Scientist: How does an antibody grip a surface where charged side chains, which prefer water, lie right beside hydrophobic ones, which prefer burial? That is the problem posed by this type II toxin-antitoxin system HicB family antitoxin from Aeromonas.

The target sequence is: MEIKLTMSKKDNGEYAVLFMGTEVISFGESVYKTDGDKIYEALVNMFAKGVEIGANAERKGLSGVSVTED

The starting antibody Fv is: VH: EVQLVESGGDLVKPGGSLKLSCAASGFTVEDYPMSWVRQTPDKRLEWVATIFKLLGNTYYPDTVKGRFTISRDNAKNTLYLQMSSLKSEDTAMYYCTRRVRFSISDGKAKDYWGQGTSVTVSS VL: NIMMTQSPSSLAVSAGEKVTMNCKSSQSESGFSSDLSFFAWYQQKPGQSPKLLIYWSSLRASGVPDRFTGSGSGTDFTLTISSVQTEDLAVYYCHQRDLSLRWTFGGGTKLEIK

The predicted pose of the binder on its target:
């Protein structure tokens, strides 16, 4: 199974991040031009880190992983 | 099937200019982030430039910022590196590369590098 | 700027031996990007271009034998070759991309076969 996170341009001129083809967030061209590449890199790296944490927990026989918010 | 072929490397004097090309086949160059990485004579690898897909924003390390410009010609499916104000420290083998940004899949990821083109900056 | 330090700078081993090499990255003054950075190992055989070996610290790239294992997190990373083959003669580079979109490479570890 391949997990896909992508950035694409919508018909209305906005830019969207999609997770498995489903839009997660969108923003205008000015936001994309200024920070879009960095925002997308951060999202990709957070997903990849989450996958690594989950895979490591499974290799160590842990029963789960929890995510907390402050 | 994916191939990257660099060209345009030459011997130039300090202060000179040179434009490198990277002909791409097997994929559309504007659909991927593309980068230049150089290898100096002491075998160190140094990042030189990146151009992103969509709007084509560009990024550079301080060592080349203002002197080097990465660009692409989508009609020719070709990546370029325009170098100016060349210094002896810019002597290197220059590679173009297409990275894989993120992939967790049943298949394993692969990046792609050309064979390189040699630039020598010498008096 | 992030700096990456590899050790050892070179080593020579006999075929069949286990090899371990290390990479340490510095953190920026913010300390922000090392935990969320893309981390990889590259192999460069004599006369060849660099080739992706390990990505996301531990995932093997396409066509990479399972004798190559990457591990580590944060700022400390390790590449292990469980049983070195003669074709593993290469320089091995660690690589990191951080959230500032900058790329960094280590100085390399040269592996020789006795």
């Amino acid at each position: 199974m391949e997990i896909k996170l992508t950035m694409s341009k919508k018909d209305n001129g906005e830019y969207a991040v999609l997770f498995m083809g489903t839009e997660v967030i969108s923003f205008g061209e000015s936001v994309y031009k200024t920070d879009g590449d960095k925002i997308y890199e951060a999202l990709v790296n957070m997903f990849a880190k989450g996958v690594e944490i989950g895979a490591n927990a499974e290799r160590k026989g842990l029963s789960g992983v929890s995510v907390t918010e402050d | 099937e994916v191939q990257l072929v660099e060209s345009g490397g030459d011997l130039v004097k300090p202060g000179g200019s040179l434009k490198l090309s990277c002909a791409a086949s097997g994929f559309t160059v504007e659909d991927y982030p593309m980068s230049w990485v150089r290898q100096t004579p002491d075998k160190r690898l140094e990042w030189v430039a990146t151009i992103f897909k969509l709007l084509g924003n560009t990024y550079y390390p301080d060592t080349v910022k203002g002197r080097f410009t990465i660009s692409r010609d989508n009609a020719k499916n070709t990546l370029y590196l325009q170098m100016s104000s060349l210094k002896s420290e810019d002597t290197a083998m220059y590679y173009c590369t297409r990275r894989v940004r993120f992939s967790i899949s049943d298949g394993k990821a692969k990046d792609y590098w050309g064979q390189g083109t040699s630039v020598t900056v010498s008096s | 700027n992030i700096m990456m330090t590899q050790s050892p700078s070179s080593l020579a081993v006999s075929a069949g031996e286990k090899v371990t090499m290390n990479c340490k990255s510095s953190q920026s003054e913010s300390g922000f990007s090392s935990d969320l950075s893309f981390f990889a190992w590259y192999q460069q055989k004599p006369g060849q271009s660099p080739k992706l070996l390990i990505y996301w610290s531990s995932l093997r790239a396409s066509g990479v034998p399972d004798r190559f294992t990457g591990s580590g997190s944060g700022t400390d990373f390790t590449l292990t070759i469980s049983s070195v083959q003669t074709e593993d003669l290469a320089v091995y580079y660690c690589h990191q991309r951080d959230l500032s979109l900058r790329w960094t490479f280590g100085g390399g570890t040269k592996l020789e076969i006795k």

Colleague: Every structure and binding effect we discuss is computed, and none is measured. Numbering runs sequentially along each chain, with no antibody scheme. Binder residues are marked VH or VL; all others are the target's. Each variant is built on and compared with the best so far, the working design.

Scientist: What does VH Lys53→Pro + VH Ile104→Phe do?

Colleague: Predicted affinity is higher, so this becomes the working design. In CDR-H3, VH Phe104 loses a backbone hydrogen bond to target Ile3 but packs against Ile3, Phe47 and Val51, where isoleucine packs only against Val51. The CDR-H2 proline gives up a backbone bond to target Tyr32, and VH Arg101 leaves target Tyr40 and Glu41. Broader hydrophobic contact may outweigh these losses, though neither substitution is isolated.

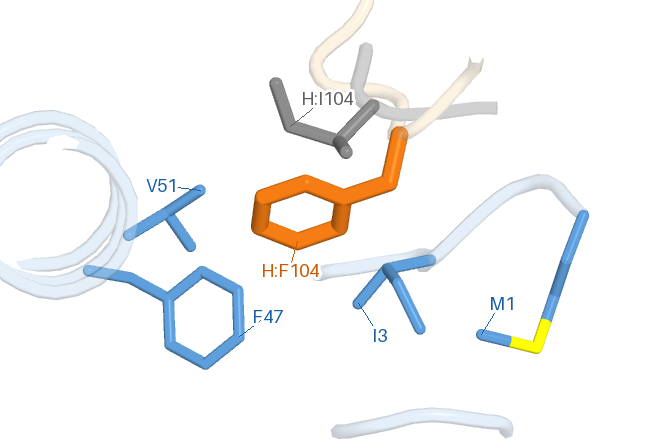
VH Ile104→Phe, with the old side chain gray, the new one orange, and target Met1, Ile3, Phe47 and Val51 blue. Dashes in these pictures mark polar contacts in a single prediction; only those that persist from model to model count as bonds in the text.

Scientist: And VH Leu55→Asp + VL Ser37→Asp?

Colleague: That lowers predicted affinity. VH Leu55 lies against target Tyr15, Tyr32 and Lys33, while VL Ser37 grazes Asn45. The variant has no reliable pose, but a carboxylate is plausibly a poor replacement for leucine beside aromatic rings.

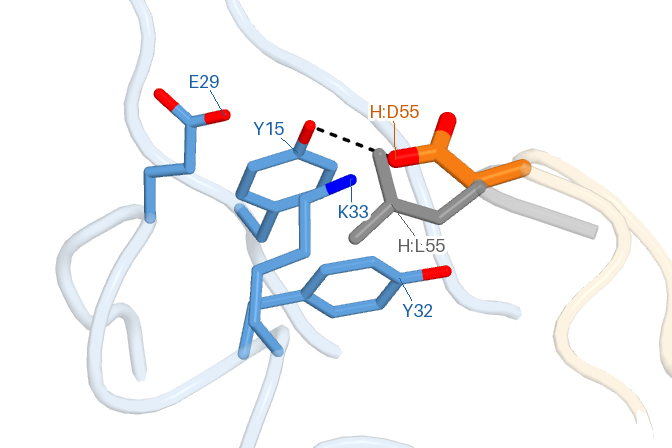
VH Leu55→Asp with target Tyr15, Glu29, Tyr32 and Lys33.

Scientist: What about VH Phe52→Asn + VH Phe102→Ile?

Colleague: Predicted affinity is far lower. In the working design, VH Phe52 covers target Asp37 and Glu41, and VH Phe102 covers Val44 and Ala48. Removing both rings probably strips packing from that helix, although the new contacts are uncertain.

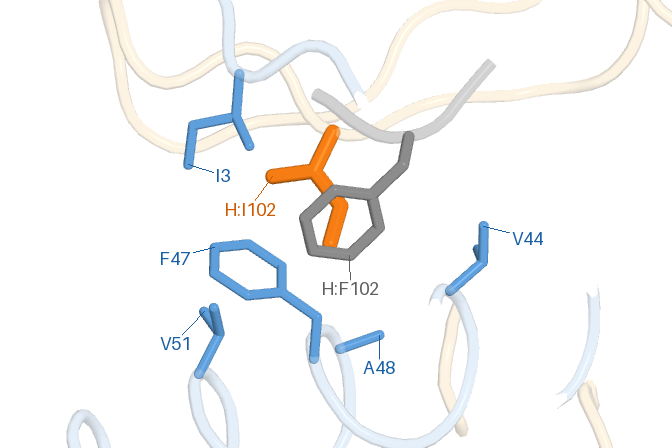
VH Phe102→Ile with target Ile3, Val44, Phe47, Ala48 and Val51.

Scientist: How does VH Phe52→Tyr + VH Arg101→Val + VL Phe38→Tyr fare?

Colleague: It has higher predicted affinity, and all three carry forward. VH Tyr52 keeps the ring's packing and adds a hydrogen bond to target Glu41, a natural partner for a hydroxyl. VH Val101 drops arginine's faint contacts with Lys4 and Thr6, while VL residue 38 still only brushes Asn45. Elsewhere, VL Arg97 gains a salt bridge to Glu41 and VL Ser58 a hydrogen bond to Glu52, though VL Leu99 loses packing. The added polar contacts may explain the gain.

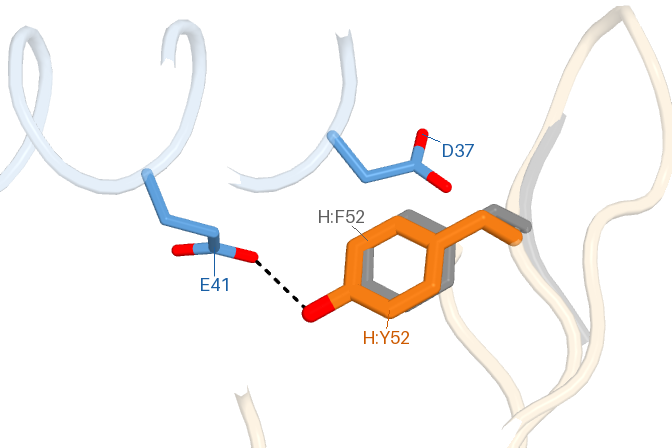
VH Phe52→Tyr with target Asp37 and Glu41.

Scientist: What happens with VH Leu54→Gly + VL Leu99→Ile?

Colleague: Predicted affinity is much lower, with no dependable pose. Glycine removes a side chain resting on target Met7, Ser8, Tyr15 and Tyr32. VL Leu99 hardly reaches Lys38, but a beta-branched replacement could disturb CDR-L3. Either substitution might be responsible.

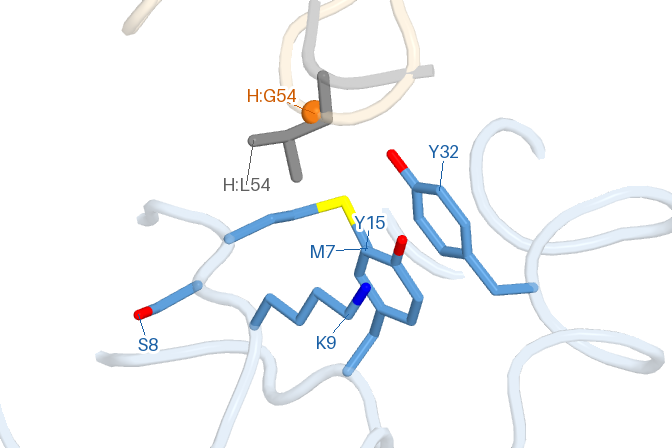
VH Leu54→Gly with target Met7, Ser8, Lys9, Tyr15 and Tyr32.

Scientist: And VL Leu36→Arg + VL Leu101→Gly?

Colleague: This pair is far lower in predicted affinity. VL Leu36 packs against target Met46 and Lys49, with a backbone bond to Asn45, and VL Leu101 lies along Asp37, Lys38 and Glu41. The new arrangement is unclear, but arginine could repel Lys49, and glycine has no side chain to pack.

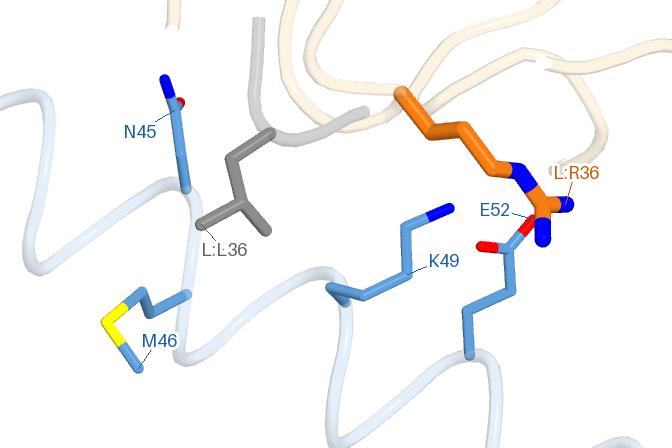
VL Leu36→Arg, overlaid on the earlier pose, with target Asn45, Met46, Lys49 and Glu52.

Scientist: What of VH Tyr52→His + VH Leu54→Val + VL Leu99→Phe?

Colleague: Predicted affinity is sharply lower, and the binder cannot be placed with confidence. Histidine may miss tyrosine's hydrogen bond to target Glu41, valine reaches less far toward Met7 and Tyr15, and phenylalanine adds bulk near Lys38. Their effects cannot be separated.

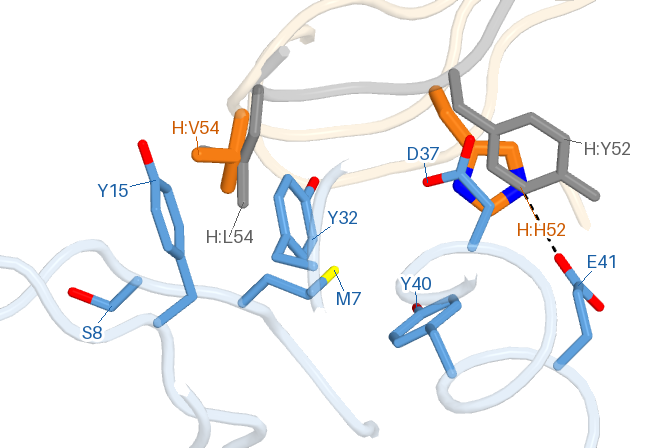
VH Tyr52→His + VH Leu54→Val with target Met7, Tyr15, Tyr32, Asp37, Tyr40 and Glu41.

Scientist: How about VH Arg99→Lys + VH Asp106→Ser?

Colleague: Predicted affinity is far lower. In CDR-H3, VH Arg99 forms a salt bridge with target Glu41, while VH Asp106 has no lasting contact. Lysine keeps the charge but lacks arginine's reach and flat array of hydrogen-bond donors. That may matter, though there is no trustworthy pose to show it.

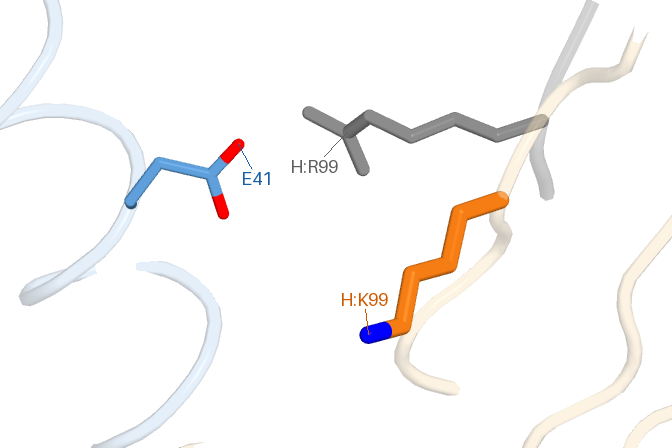
VH Arg99→Lys with target Glu41.

Scientist: And VL Ser37→Ile + VL Ser58→Asp?

Colleague: The result is much lower predicted affinity and an unresolved pose. VL Ser58, in CDR-L2, hydrogen-bonds to target Glu52, so aspartate probably sets two negative charges together. The isoleucine, replacing a serine that skims Asn45, may also contribute.

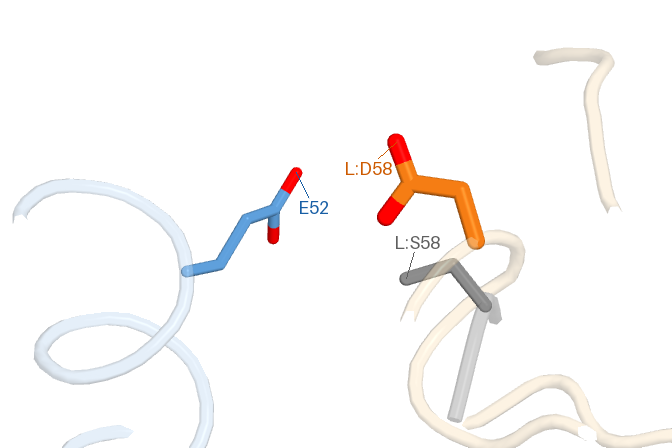
VL Ser58→Asp with target Glu52.

Scientist: What does VH Leu55→Gly + VL Leu59→Ser give?

Colleague: Higher predicted affinity, and a new working design. VL Ser59 hydrogen-bonds to target Glu52 in place of VL Ser58, from a position where leucine has no steady contact. VH Gly55 surrenders the packing on Tyr15, Tyr32 and Lys33, but CDR-H1 engages: VH Asp31 forms a salt bridge with target Lys4, and VH Tyr32 a hydrogen bond with target Glu2. These gains seem to outweigh the losses, which include some packing by VH Phe102 and VL Leu101.

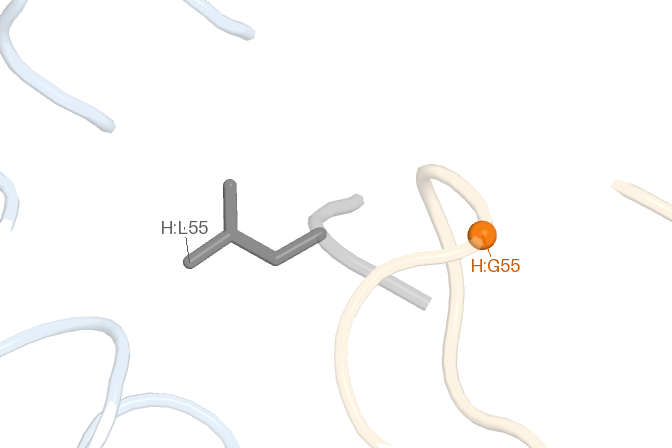
VH Leu55→Gly, with the old binder overlaid on the new pose and no target residue near enough to draw.

Scientist: What about VH Leu54→Gly + VL Arg97→Leu?

Colleague: Predicted affinity is higher, and both are kept. VH Gly54 gives up most of leucine's packing around target Met7 and Tyr32, and VL Leu97 loses the salt bridge to Glu41. In exchange, VH Pro53 meets Tyr40, the VH Gly55 backbone bonds to target Tyr32, and VH Phe102 reaches Asn45. Perhaps a trimmed CDR-H2 settles closer. The same glycine appears in an earlier, much poorer variant, so the accompanying substitution or the surrounding sequence matters.

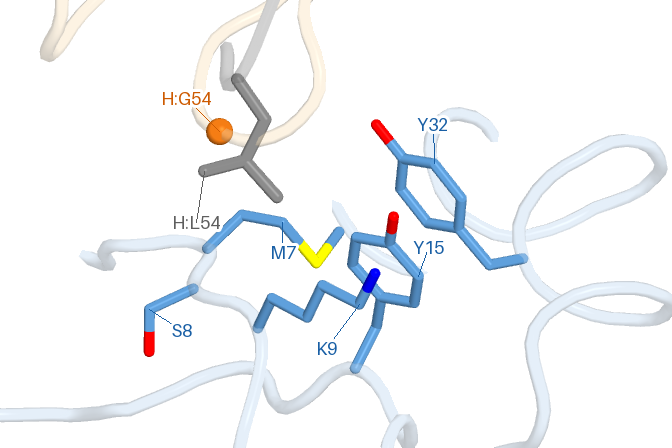
VH Leu54→Gly beside target Met7, Ser8, Lys9, Tyr15 and Tyr32.

Scientist: And VH Tyr52→Arg + VH Ser103→Trp?

Colleague: Predicted affinity comes out far lower. VH Tyr52 packs against target Asp37, Tyr40 and Glu41 and hydrogen-bonds to Glu41, a fit that arginine may not reproduce despite its complementary charge. Tryptophan could crowd Met1, Ile3 and Val51, which serine only grazes. No reliable pose settles the question.

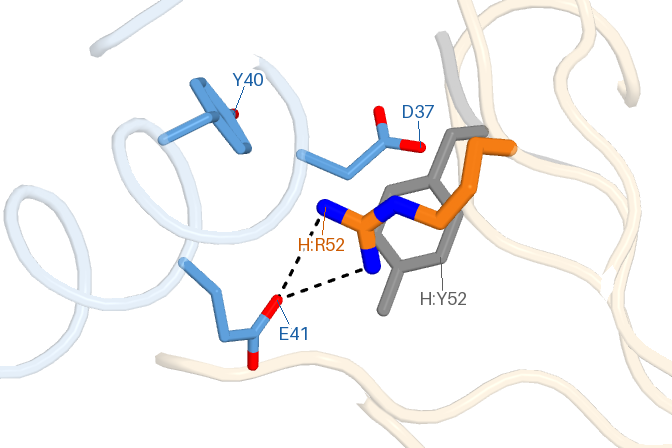
VH Tyr52→Arg with target Asp37, Tyr40 and Glu41.

Scientist: How does VH Val29→Ile + VH Asp106→Pro do?

Colleague: Its predicted affinity is higher, making it the working design. Direct contacts explain little: VH residue 29 has no steady contact either way, and VH Pro106 just brushes target Ala55, where aspartate also brushes Val51 and Glu52. Nearby, VH Ser103 gains a bond to the Met1 backbone and VH Phe104 trades Phe47 for Met20, while VH Arg98 loses a salt bridge to Glu2. Proline might stiffen CDR-H3 in a useful shape.

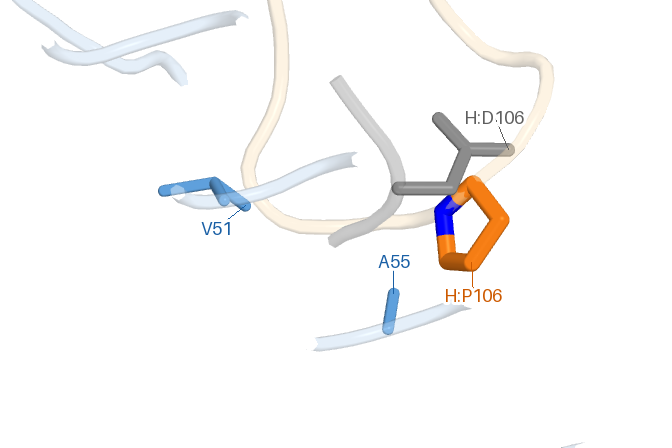
VH Asp106→Pro with target Val51 and Ala55.

Scientist: What follows from VH Asp31→Asn + VL Tyr38→Asn?

Colleague: Lower predicted affinity. VH Asn31 still touches target Thr6 but loses both the packing and the salt bridge with Lys4. VL residue 38 stays marginal at Asn45, so the missing charge is the likelier cause, though it is not isolated.

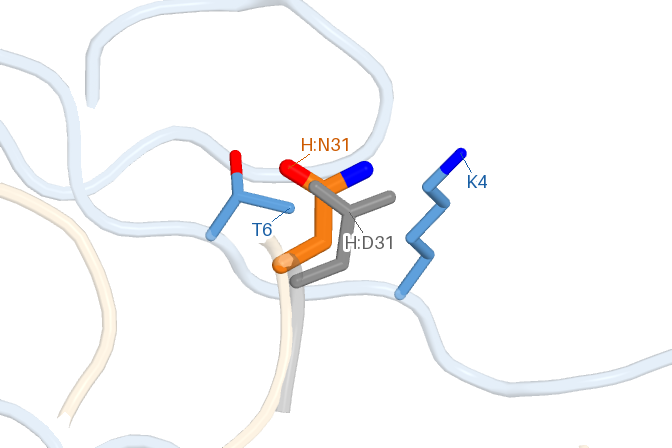
VH Asp31→Asn with target Lys4 and Thr6.

Scientist: And VL Tyr38→Phe + VL Leu101→Phe?

Colleague: Predicted affinity is lower. VL Phe38 packs against target Asn45, which tyrosine only skims, and VL Phe101 covers Asp37, Lys38 and Glu41, as leucine does. VH Pro106 even gains packing on Ala55, so the contacts do not explain the decline.

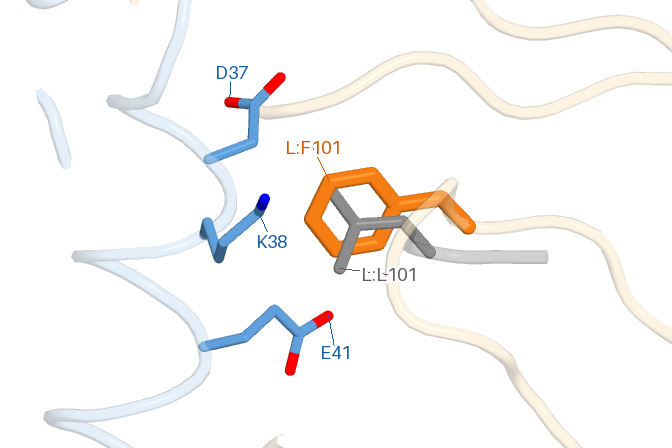
VL Leu101→Phe with target Asp37, Lys38 and Glu41.

Scientist: What about VH Tyr52→Asp + VH Gly54→Arg?

Colleague: That makes predicted affinity much lower and leaves the pose uncertain. Aspartate removes the ring and would put negative charge beside target Asp37 and Glu41. Arginine adds a long side chain where glycine lightly meets target Met7 and Tyr32. Repulsion and crowding are both plausible.

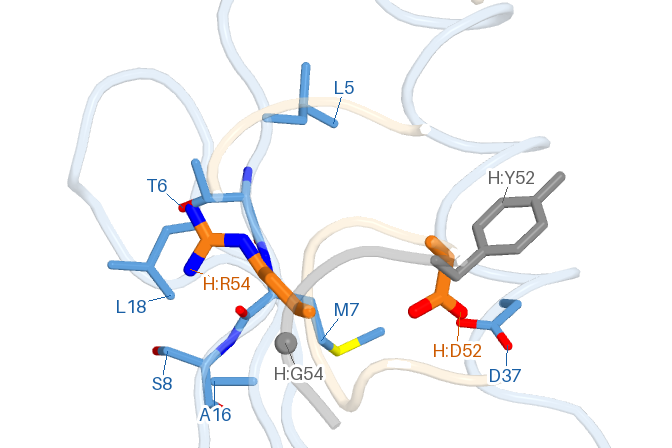
VH Tyr52→Asp + VH Gly54→Arg, overlaid on the earlier pose, with target Leu5, Thr6, Met7, Ser8, Ala16, Leu18 and Asp37.

Scientist: How about VH Arg99→Asn + VH Phe102→Asn?

Colleague: Predicted affinity is far lower. VH Asn99 loses the salt bridge to target Glu41. VH Asn102 only grazes Leu5, Tyr40 and Val44, whereas phenylalanine packs against Val44 and Ala48 and pairs its backbone with Ile3. VH Phe104 picks up a backbone bond to Ile3, but that apparently cannot replace the charge and the ring.

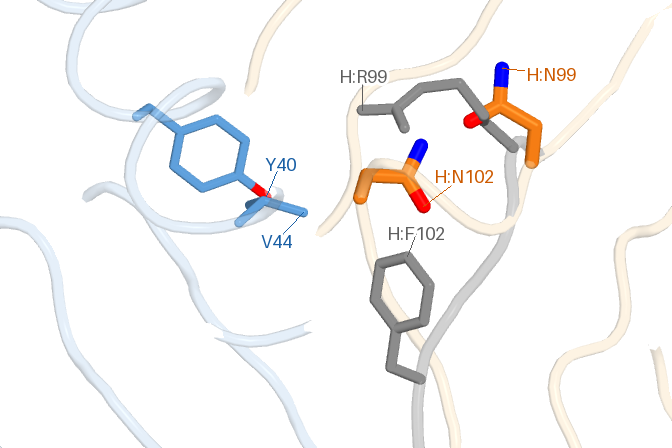
VH Arg99→Asn + VH Phe102→Asn, with the old binder overlaid on the new pose, beside target Tyr40 and Val44.

Scientist: And VH Asp31→Asn + VH Gly55→Phe?

Colleague: Predicted affinity is much lower, and the pose shifts. VH Phe55 exchanges glycine's backbone bond to target Tyr32 for packing on target Tyr15, Glu29, Tyr32 and Lys33. Meanwhile CDR-H1 lets go: VH Asn31 loses Lys4 and Thr6, VH Tyr32 loses Glu2, and VH Pro33 loses Tyr40. The earlier variant with VH Asn31 suffers less, which hints that the ring helps displace the binder.

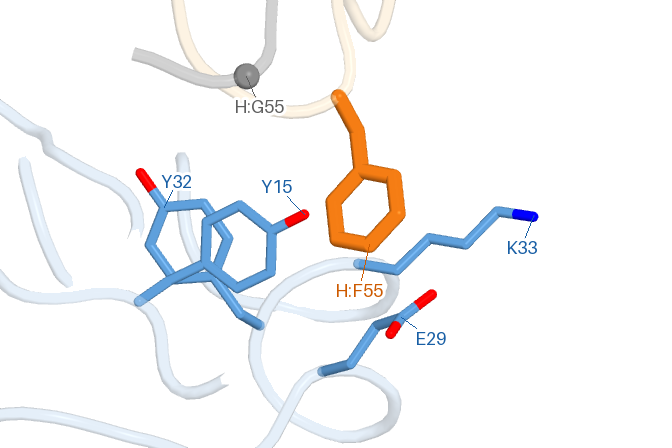
VH Gly55→Phe with target Tyr15, Glu29, Tyr32 and Lys33.

Scientist: Which design is best overall?

Colleague: The working design reached with VH Val29→Ile + VH Asp106→Pro. It also carries VH Tyr52, Pro53, Gly54, Gly55, Val101 and Phe104, and VL Tyr38, Ser59 and Leu97. Its predicted affinity is far higher than the starting design's, and its interface is modelled with confidence.

Its sequence is: VH: EVQLVESGGDLVKPGGSLKLSCAASGFTIEDYPMSWVRQTPDKRLEWVATIYPGGGNTYYPDTVKGRFTISRDNAKNTLYLQMSSLKSEDTAMYYCTRRVVFSFSPGKAKDYWGQGTSVTVSS VL: NIMMTQSPSSLAVSAGEKVTMNCKSSQSESGFSSDLSYFAWYQQKPGQSPKLLIYWSSSRASGVPDRFTGSGSGTDFTLTISSVQTEDLAVYYCHQLDLSLRWTFGGGTKLEIK

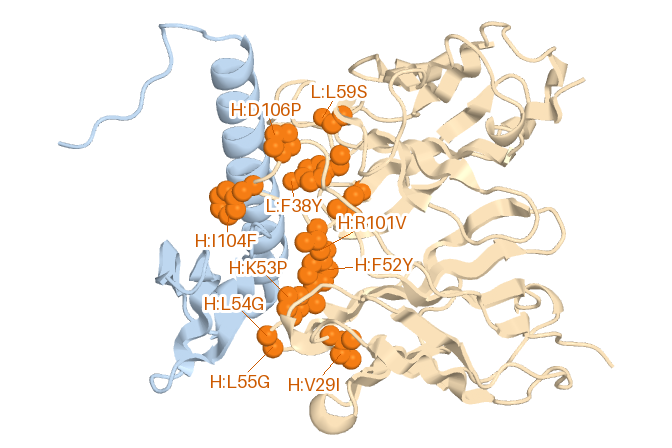
The final complex, with the target pale blue, the binder pale orange and side chains that differ from the start as orange spheres.

Scientist: So what does this target want from a binder?

Colleague: The predictions favor hydrogen-bond donors along its acidic helix. Target Glu41 takes VH Tyr52 and VH Arg99, Asp37 takes VH Asn57 and VH Tyr59, and Glu52 takes VL Tyr55 and VL Ser59. Target Lys4 calls for an acid, supplied by VH Asp31.

They also favor aromatic rings on the hydrophobic patches, with VH Phe102 over target Val44 and Ala48, and VH Phe104 among Ile3, Phe19, Met20 and Val51. Both pair their backbones with the target's N-terminus, while VL Trp56 and VL Leu101 pack along the helix. In this setting, glycines suit VH positions 54 and 55, and proline suits VH position 106.

Because the substitutions come in groups, each position's role is an inference. Still, the predictions argue against replacing VH Tyr52, VH Arg99, VH Phe102 or VL Leu101, neutralizing VH Asp31, facing the target's carboxylates with more acids, or adding bulk to CDR-H2 that gains local packing at the expense of contacts elsewhere.